Engineer: The target is a bacterial acylphosphatase, and the site consists mainly of beta strands and adjoining loops.

Target sequence: METRCYTVTGRVQGVGFRFTARQTARKLEIKGWVRNNPDGSVTVLAHAERHALDALESFLQRGPYGARVDGVDVEIVENTDVGEEFHVRH

Starting antibody Fv: VH: EVKLQESGPSLVKPSQTLSLTCSVTGDSITSGSWSWIRQFPGNRLEYMGFVNYNGKALYNPSLKSRISITRDTSKNQYYLDLNSVTTEDTAVYYCANNSLRYWGQGTTVTVSS VL: DIELTQSPATLSVTPGNSVSISCRASQSLELSPDLVRLFWYQQKSHESPRLLIKYRNQLLSGIPSRFSGSGSGTDFTLSINSVETEDLAVYFCQQRLITLATFGGGTKLEIK

Predicted complex (target, then binder):
């Protein structure tokens, strides 16, 4: 189990990214959240086993239909309250 | 262990293009994103932009018409080009990984006639 | 664009005393209560910046425990308990709420 904080850049807002990320995360039993940032990027906080996080990361690098993902940066974070489920944060 | 080292000219004339190279060892540049930062006389730091693992770049809007950050994955290097420089571009230039955890030593560039 | 305002610009301190350096952001840097994208750097003369504290209050391995970070929302503090002569440096805050980082103007710590 670990917690990863992703920053996704590109044309990634207004294309269903947060909704599709939540669907993917819930299918993988990942806890955390996804949020649009003021600069057009998206932050994803995810807590799960490494194999589930690797699967989510593969989705983030591709993005949903209609998105153009220019990059996915990742950091390992500690002592973070991720909650019990995966949800969209505003 | 990731190490970064800047190289390039220390003196550039006004209106020319400032071109710098960052050589990365200890990691492949295709596995991450890589930044350029500069520090003006008087200590002010300015984040200039980065190139991501896909080779696409995002720039500080104040530099957007003048800046280019590119890479050569076969040499494990990435580059800064800053066009149409003035004396106000005189600074120490740093390369760093995108999380700004690992920095190069910095290279001083003076823009002067 | 997110502006960071540091104060004071310069501190002079006798070794053994404690200091605090303020960083104020033009907007909240909190993604969650436990995830605040505010970072502190130390820069000694003729060196590149050195990361001290990530995510407001997470001390990097190898950094002395006399350094600590605190704050919430828009207001953040770097504290140095019992300053030592080796702490002579300029200190910067840096935000990464958005993709492009910005830095505070720096605080120069001088030793009396």
């Amino acid at each position: 189990m670990e917690t990863r904080c992703y920053t996704v850049t590109g044309r990634v807002q207004g294309v269903g990214f947060r909704f599709t990320a939540r669907q993917t995360a819930r299918k993988l039993e990942i806890k955390g959240w996804v949020r649009n940032n003021p600069d057009g990027s998206v932050t994803v906080l995810a807590h799960a086993e490494r194999h589930a996080l690797d699967a989510l990361e593969s989705f983030l690098q591709r993005g949903p239909y209609g998105a153009r993902v220019d990059g996915v940066d990742v950091e390992i974070v500690e002592n973070t309250d991720v909650g019990e489920e995966f949800h969209v944060r505003h | 262990e990731v190490k970064l080292q800047e190289s390039g000219p220390s003196l550039v004339k006004p209106s020319q293009t400032l071109s710098l190279t960052c050589s990365v060892t200890g990691d492949s540049i295709t596995s991450g994103s890589w930044s350029w930062i500069r520090q003006f006389p008087g200590n002010r730091l300015e984040y200039m932009g980065f190139v991501n693992y896909n080779g696409k770049a995002l720039y500080n809007p104040s530099l957007k018409s003048r800046i280019s950050i590119t890479r050569d994955t076969s040499k494990n290097q990435y580059y800064l080009d800053l066009n149409s420089v003035t004396t106000e571009d005189t600074a120490v230039y740093y390369c760093a990984n995108n999380s700004l955890r690992y920095w190069g030593q910095g290279t001083t560039v003076t823009v002067s006639s | 664009d997110i502006e960071l305002t540091q104060s004071p610009a310069t501190l002079s301190v006798t070794p053994g005393n404690s200091v605090s350096i303020s960083c104020r952001a033009s907007q909240s840097l909190e993604l969650s209560p436990d995830l605040v994208r505010l970072f502190w750097y130390q820069q000694k003369s003729h060196e590149s910046p050195r990361l001290l504290i990530k995510y407001r209050n997470q001390l990097l391995s190898g950094i002395p425990s006399r350094f600590s970070g605190s704050g919430s929302g828009t207001d953040f503090t770097l504290s140095i308990n019992s300053v030592e002569t080796e702490d002579l440096a300029v200190y910067f805050c840096q935000q990464r709420l958005i993709t492009l980082a910005t830095f505070g103007g720096g605080t120069k710590l001088e030793i009396k």

Analyst: All structures and binding effects here are computed, and would need experiments to confirm. Numbering runs sequentially along each chain. Binder residues carry VH or VL, and the rest are the target's.

Engineer: For the VL T99V variant, in CDR-L3, which way does predicted binding move?

Analyst: The starting design has no reliable pose, so the threonine's contacts are unknown. Predicted binding improves, making this the current lead. Valine rests against Thr9, and its backbone hydrogen-bonds to Asp39. Replacing a hydroxyl with a methyl probably favors that packing.

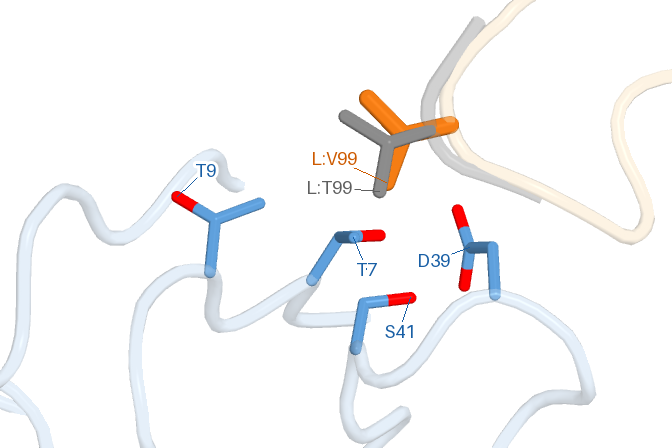
VL T99V near Thr9 and Asp39, with the old side chain gray, the new one orange and target residues blue. These views use one predicted model apiece and draw its polar contacts as dashes; a bond that most other predictions lack is treated as absent in the text.

Engineer: VL Leu35, in CDR-L1, lies against Trp33. Is L35V predicted to bind less well than the current lead?

Analyst: Yes, far less well, and no convincing pose remains. The shorter valine may fail to reach the tryptophan.

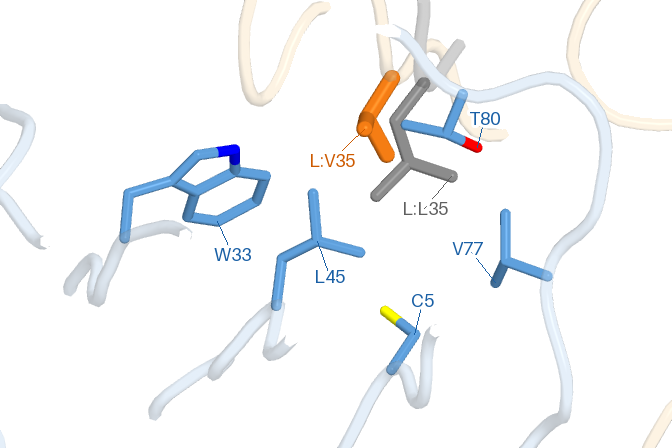
VL L35V near target Trp33, Leu45 and Val77.

Engineer: VL Gln58, in CDR-L2, hydrogen-bonds to the Glu78 backbone. Does Q58Y weaken or strengthen the modelled grip?

Analyst: It weakens it greatly in the prediction, leaving the placement uncertain. A rigid ring probably cannot reproduce the amide's bonding geometry.

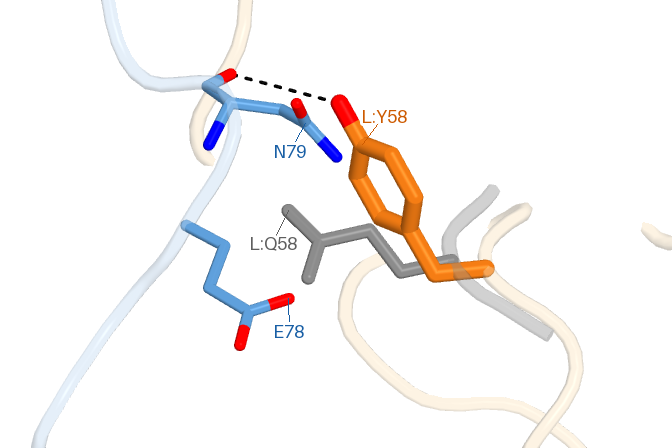
VL Q58Y near target Glu78 and Asn79.

Engineer: Back to the leucine against Trp33: which way does VL L35P shift affinity?

Analyst: Downward; predicted affinity drops sharply, with no dependable pose. Proline shortens the side chain and constrains the backbone, possibly distorting the loop.

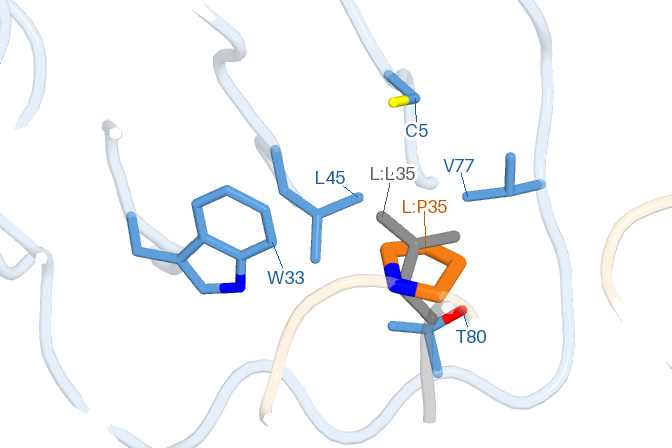
VL L35P near target Trp33, Leu45 and Val77.

Engineer: VL Ser32, in the same loop, also touches Trp33. Does S32Y sacrifice binding strength?

Analyst: Yes, computed strength falls, and the pose becomes uncertain. There may be too little room for a ring there.

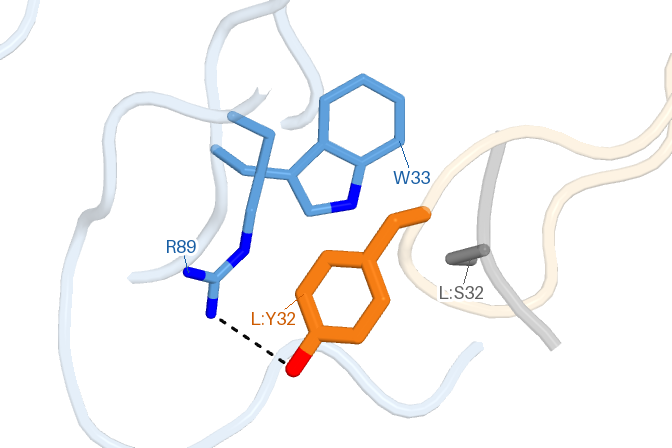
VL S32Y near target Trp33 and Arg89.

Engineer: VL Arg37, in CDR-L1, only grazes Cys5 and Thr7. Should I worry about R37Q?

Analyst: Yes, binding is predicted to worsen greatly, with no trustworthy pose. Those faint contacts don't explain it, though positive charge may suit this acid-rich site.

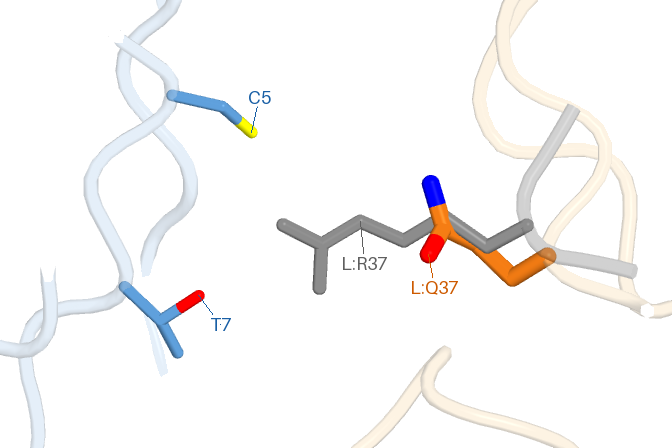
VL R37Q near target Cys5 and Thr7.

Engineer: VH Asn54, in CDR-H2, hydrogen-bonds to the Asp70 backbone. How does binding change with N54D?

Analyst: Predicted binding deteriorates, and the placement is unresolved. Aspartate lacks the amide's hydrogen-bond donor and may also be repelled by Asp70.

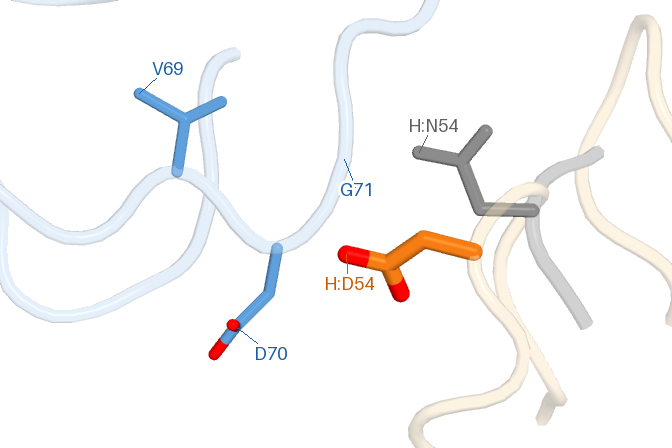
VH N54D near target Val69, Asp70 and Gly71.

Engineer: VL Val99 contacts Thr9 and, through its backbone, Asp39. Is V99H expected to bind less well than the current lead?

Analyst: Yes, much less well, and the model finds no firm pose. Histidine is probably too bulky or polar beside Thr9.

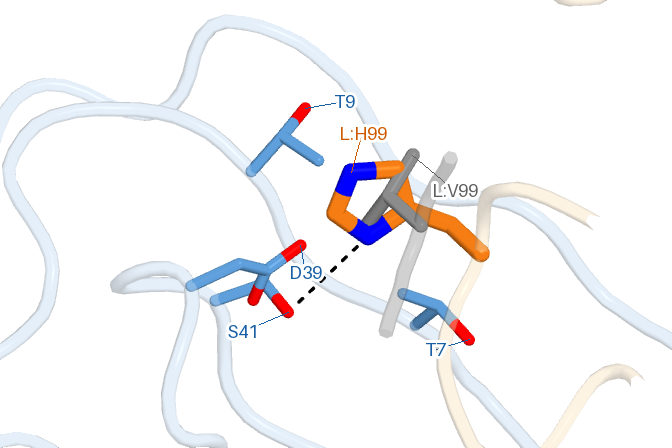
VL V99H near target Thr9 and Asp39.

Engineer: Does VL V99E, replacing that same valine, weaken or strengthen the grip?

Analyst: The predicted grip weakens severely, again without a reliable pose. Glutamate may repel Asp39. Valine outperforms threonine, histidine and glutamate, suggesting a preference for something small and nonpolar.

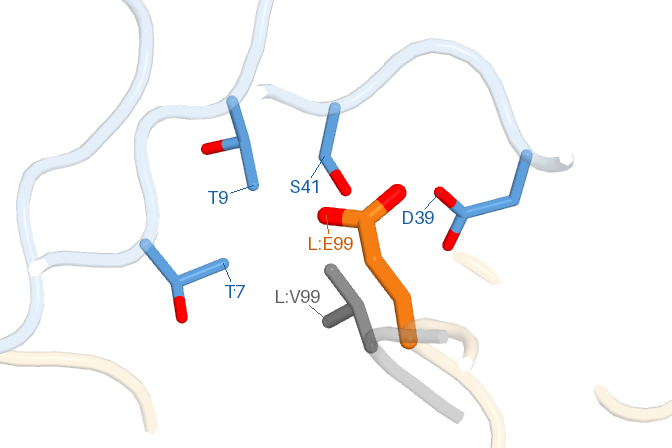
VL V99E near target Thr9 and Asp39.

Engineer: VL Leu97, in CDR-L3, leans on Pro38. Which way does L97R shift affinity?

Analyst: Upward; predicted affinity rises greatly, and the mutation joins VL T99V in the current lead. Arginine keeps the Pro38 contact and adds a hydrogen bond to Asn37. That bond may outweigh the nearby positive charge of Arg35 and the loss of two packing contacts, VL Leu31 with Arg35 and VL Val99 with Thr9.

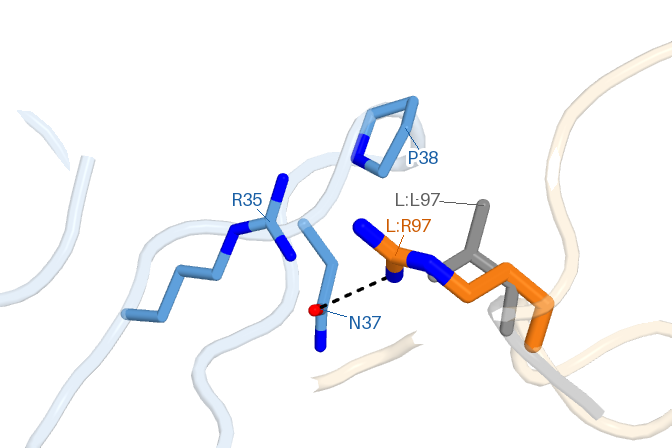
VL L97R near target Arg35, Asn37 and Pro38.

Engineer: VL Leu31, in CDR-L1, sits against Trp33 and Thr43, with its backbone hydrogen-bonded to Arg35. Does L31E sacrifice strength?

Analyst: Yes, a great deal of predicted strength. Glutamate keeps Trp33 and the backbone bond but loses Thr43. Elsewhere, VH Tyr53 loses its hydrogen bond to the Val72 backbone, and VL Arg97 its bond to Asn37. VL Arg37 gains a bond to Thr43 and VL Val99 settles against Asp39, apparently without compensating. A partly buried charge may be unsettling the interface.

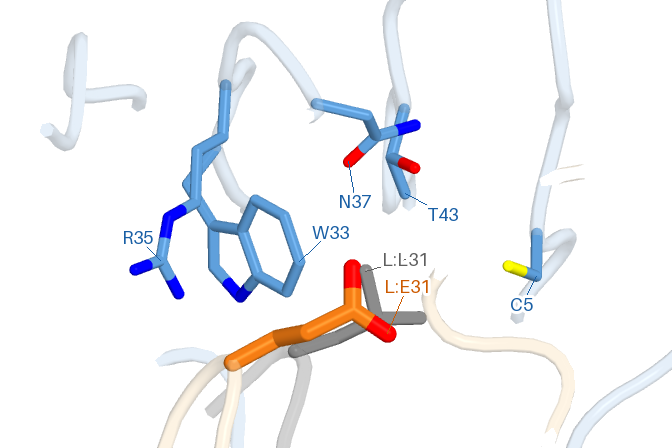
VL L31E near target Trp33, Arg35 and Thr43.

Engineer: Should I worry about VL L31I at that same leucine?

Analyst: Yes, binding is predicted to be far worse. Isoleucine retains the leucine's contacts, but neighboring VL Glu30 loses its backbone hydrogen bond to Arg35. Branching nearer the backbone may shift the loop, although the contacts hardly explain so large a drop.

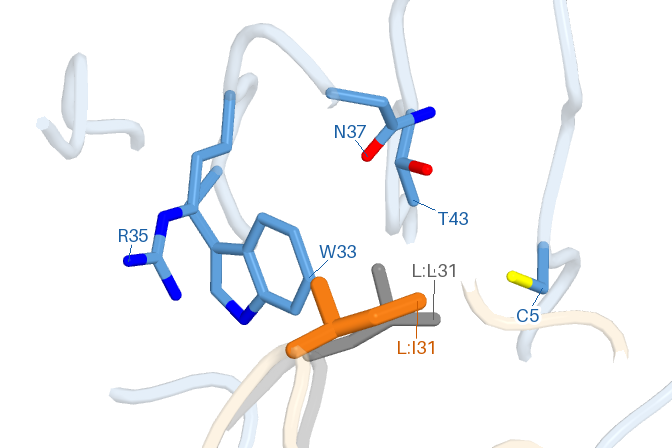
VL L31I near target Trp33, Arg35 and Thr43.

Engineer: In the current lead, VL Leu35 touches both Trp33 and Val77. Which way does binding move with L35Y?

Analyst: Modelled binding deteriorates sharply, and no clear pose emerges. Tyrosine's hydroxyl may be poorly accommodated among these nonpolar residues.

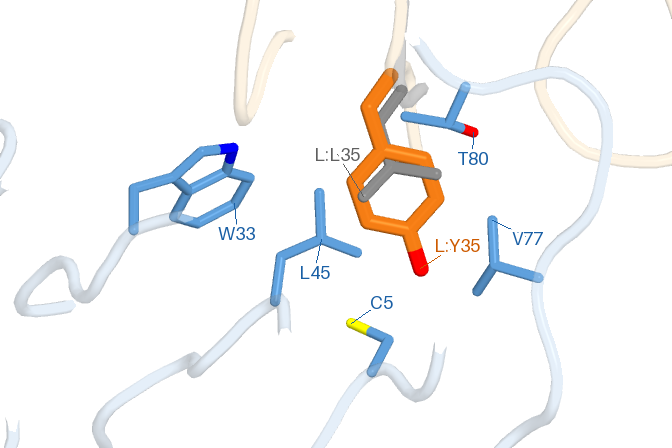
VL L35Y near target Trp33, Leu45 and Val77.

Engineer: VH Asn52, in CDR-H2, hydrogen-bonds to the Asp70 backbone. Is N52R expected to bind less well than the current lead?

Analyst: No, it is predicted to bind better, and the mutation is carried forward. Arginine hydrogen-bonds to Thr9 and lies along Asp70, while VH Asn98 loses a bond to Asp73. Its longer reach probably helps, as may positive charge near these aspartates.

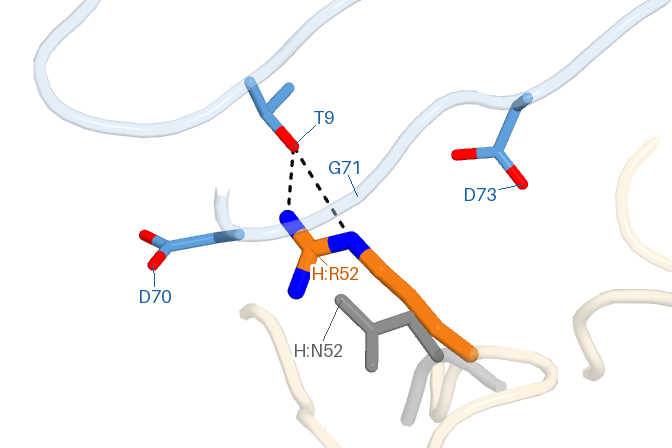
VH N52R near target Thr9, Asp70 and Asp73.

Engineer: Does VL L35F, replacing the leucine on Trp33, weaken or strengthen the grip?

Analyst: It strengthens the predicted grip and enters the current lead. Phenylalanine contacts Cys5, Trp33, Leu45, Val77 and Thr80. Next door, VL Asp34 loses its Thr80 contact and its bond to the Asp81 backbone, ending up near that residue's negative charge. The ring probably fills this largely hydrophobic patch well enough to compensate. Valine and proline would underfill it, while tyrosine's result, albeit in an earlier lead, points to the hydroxyl as a liability.

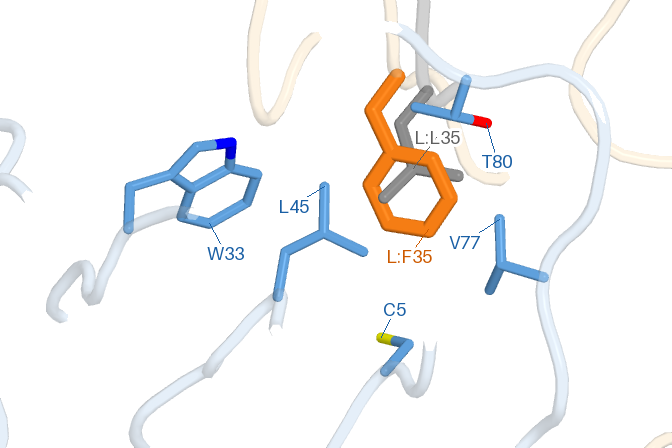
VL L35F near target Cys5, Trp33, Leu45, Val77 and Thr80.

Engineer: VL Arg97 bonds to Asn37 and touches Pro38, close to Arg35. Does R97M sacrifice strength?

Analyst: Yes, computed strength falls steeply. Methionine keeps Pro38 but loses Asn37. VL Leu31 also loses Thr43 and a backbone bond to Arg89, VH Arg52 trades Asp70 packing for a salt bridge with Asp73, and VL Arg37 gains a bond to Thr7. As with leucine here, lacking the Asn37 bond seems to cost more than avoiding the like charge saves.

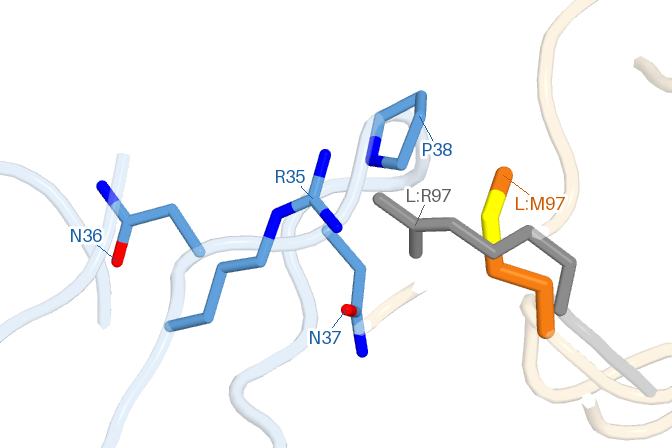
VL R97M near target Arg35, Asn37 and Pro38.

Engineer: Which design comes out best overall?

Analyst: The one combining VH N52R with VL L35F, L97R and T99V. It has a confidently modelled interface and is predicted to bind far better than the start.

Final sequence: VH: EVKLQESGPSLVKPSQTLSLTCSVTGDSITSGSWSWIRQFPGNRLEYMGFVRYNGKALYNPSLKSRISITRDTSKNQYYLDLNSVTTEDTAVYYCANNSLRYWGQGTTVTVSS VL: DIELTQSPATLSVTPGNSVSISCRASQSLELSPDFVRLFWYQQKSHESPRLLIKYRNQLLSGIPSRFSGSGSGTDFTLSINSVETEDLAVYFCQQRRIVLATFGGGTKLEIK

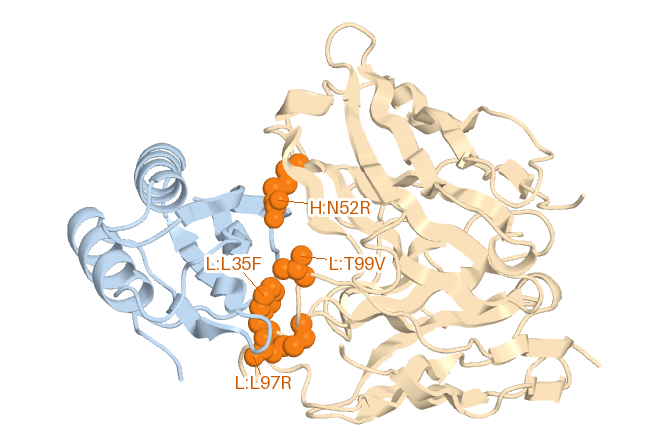
The final complex, with the target pale blue, the binder pale orange and the mutated side chains as orange spheres.

Engineer: What does this target want from a binder?

Analyst: The predictions favor closely fitted packing around Trp33: phenylalanine at VL 35, leucine at VL 31 and a small serine at VL 32. Along the loop from Asn37 to Asp39, they favor a hydrogen-bonding arginine at VL 97 and a compact, nonpolar valine at VL 99.

The acidic stretches appear to suit donors and positive charges. VH Arg52, VH Asn54 and VH Lys56 gather around Asp70, VL Arg37 forms a salt bridge with Glu75 in the final model, and VL Gln58 bonds to the Glu78 backbone.

The predictions disfavor acids at VH 54, VL 31 and VL 99, tyrosine at VL 32, VL 35 and VL 58, and removing the arginine at VL 37 or VL 97. Shape seems to matter too, since even the conservative VL L31I and VL L35V sharply reduce predicted binding.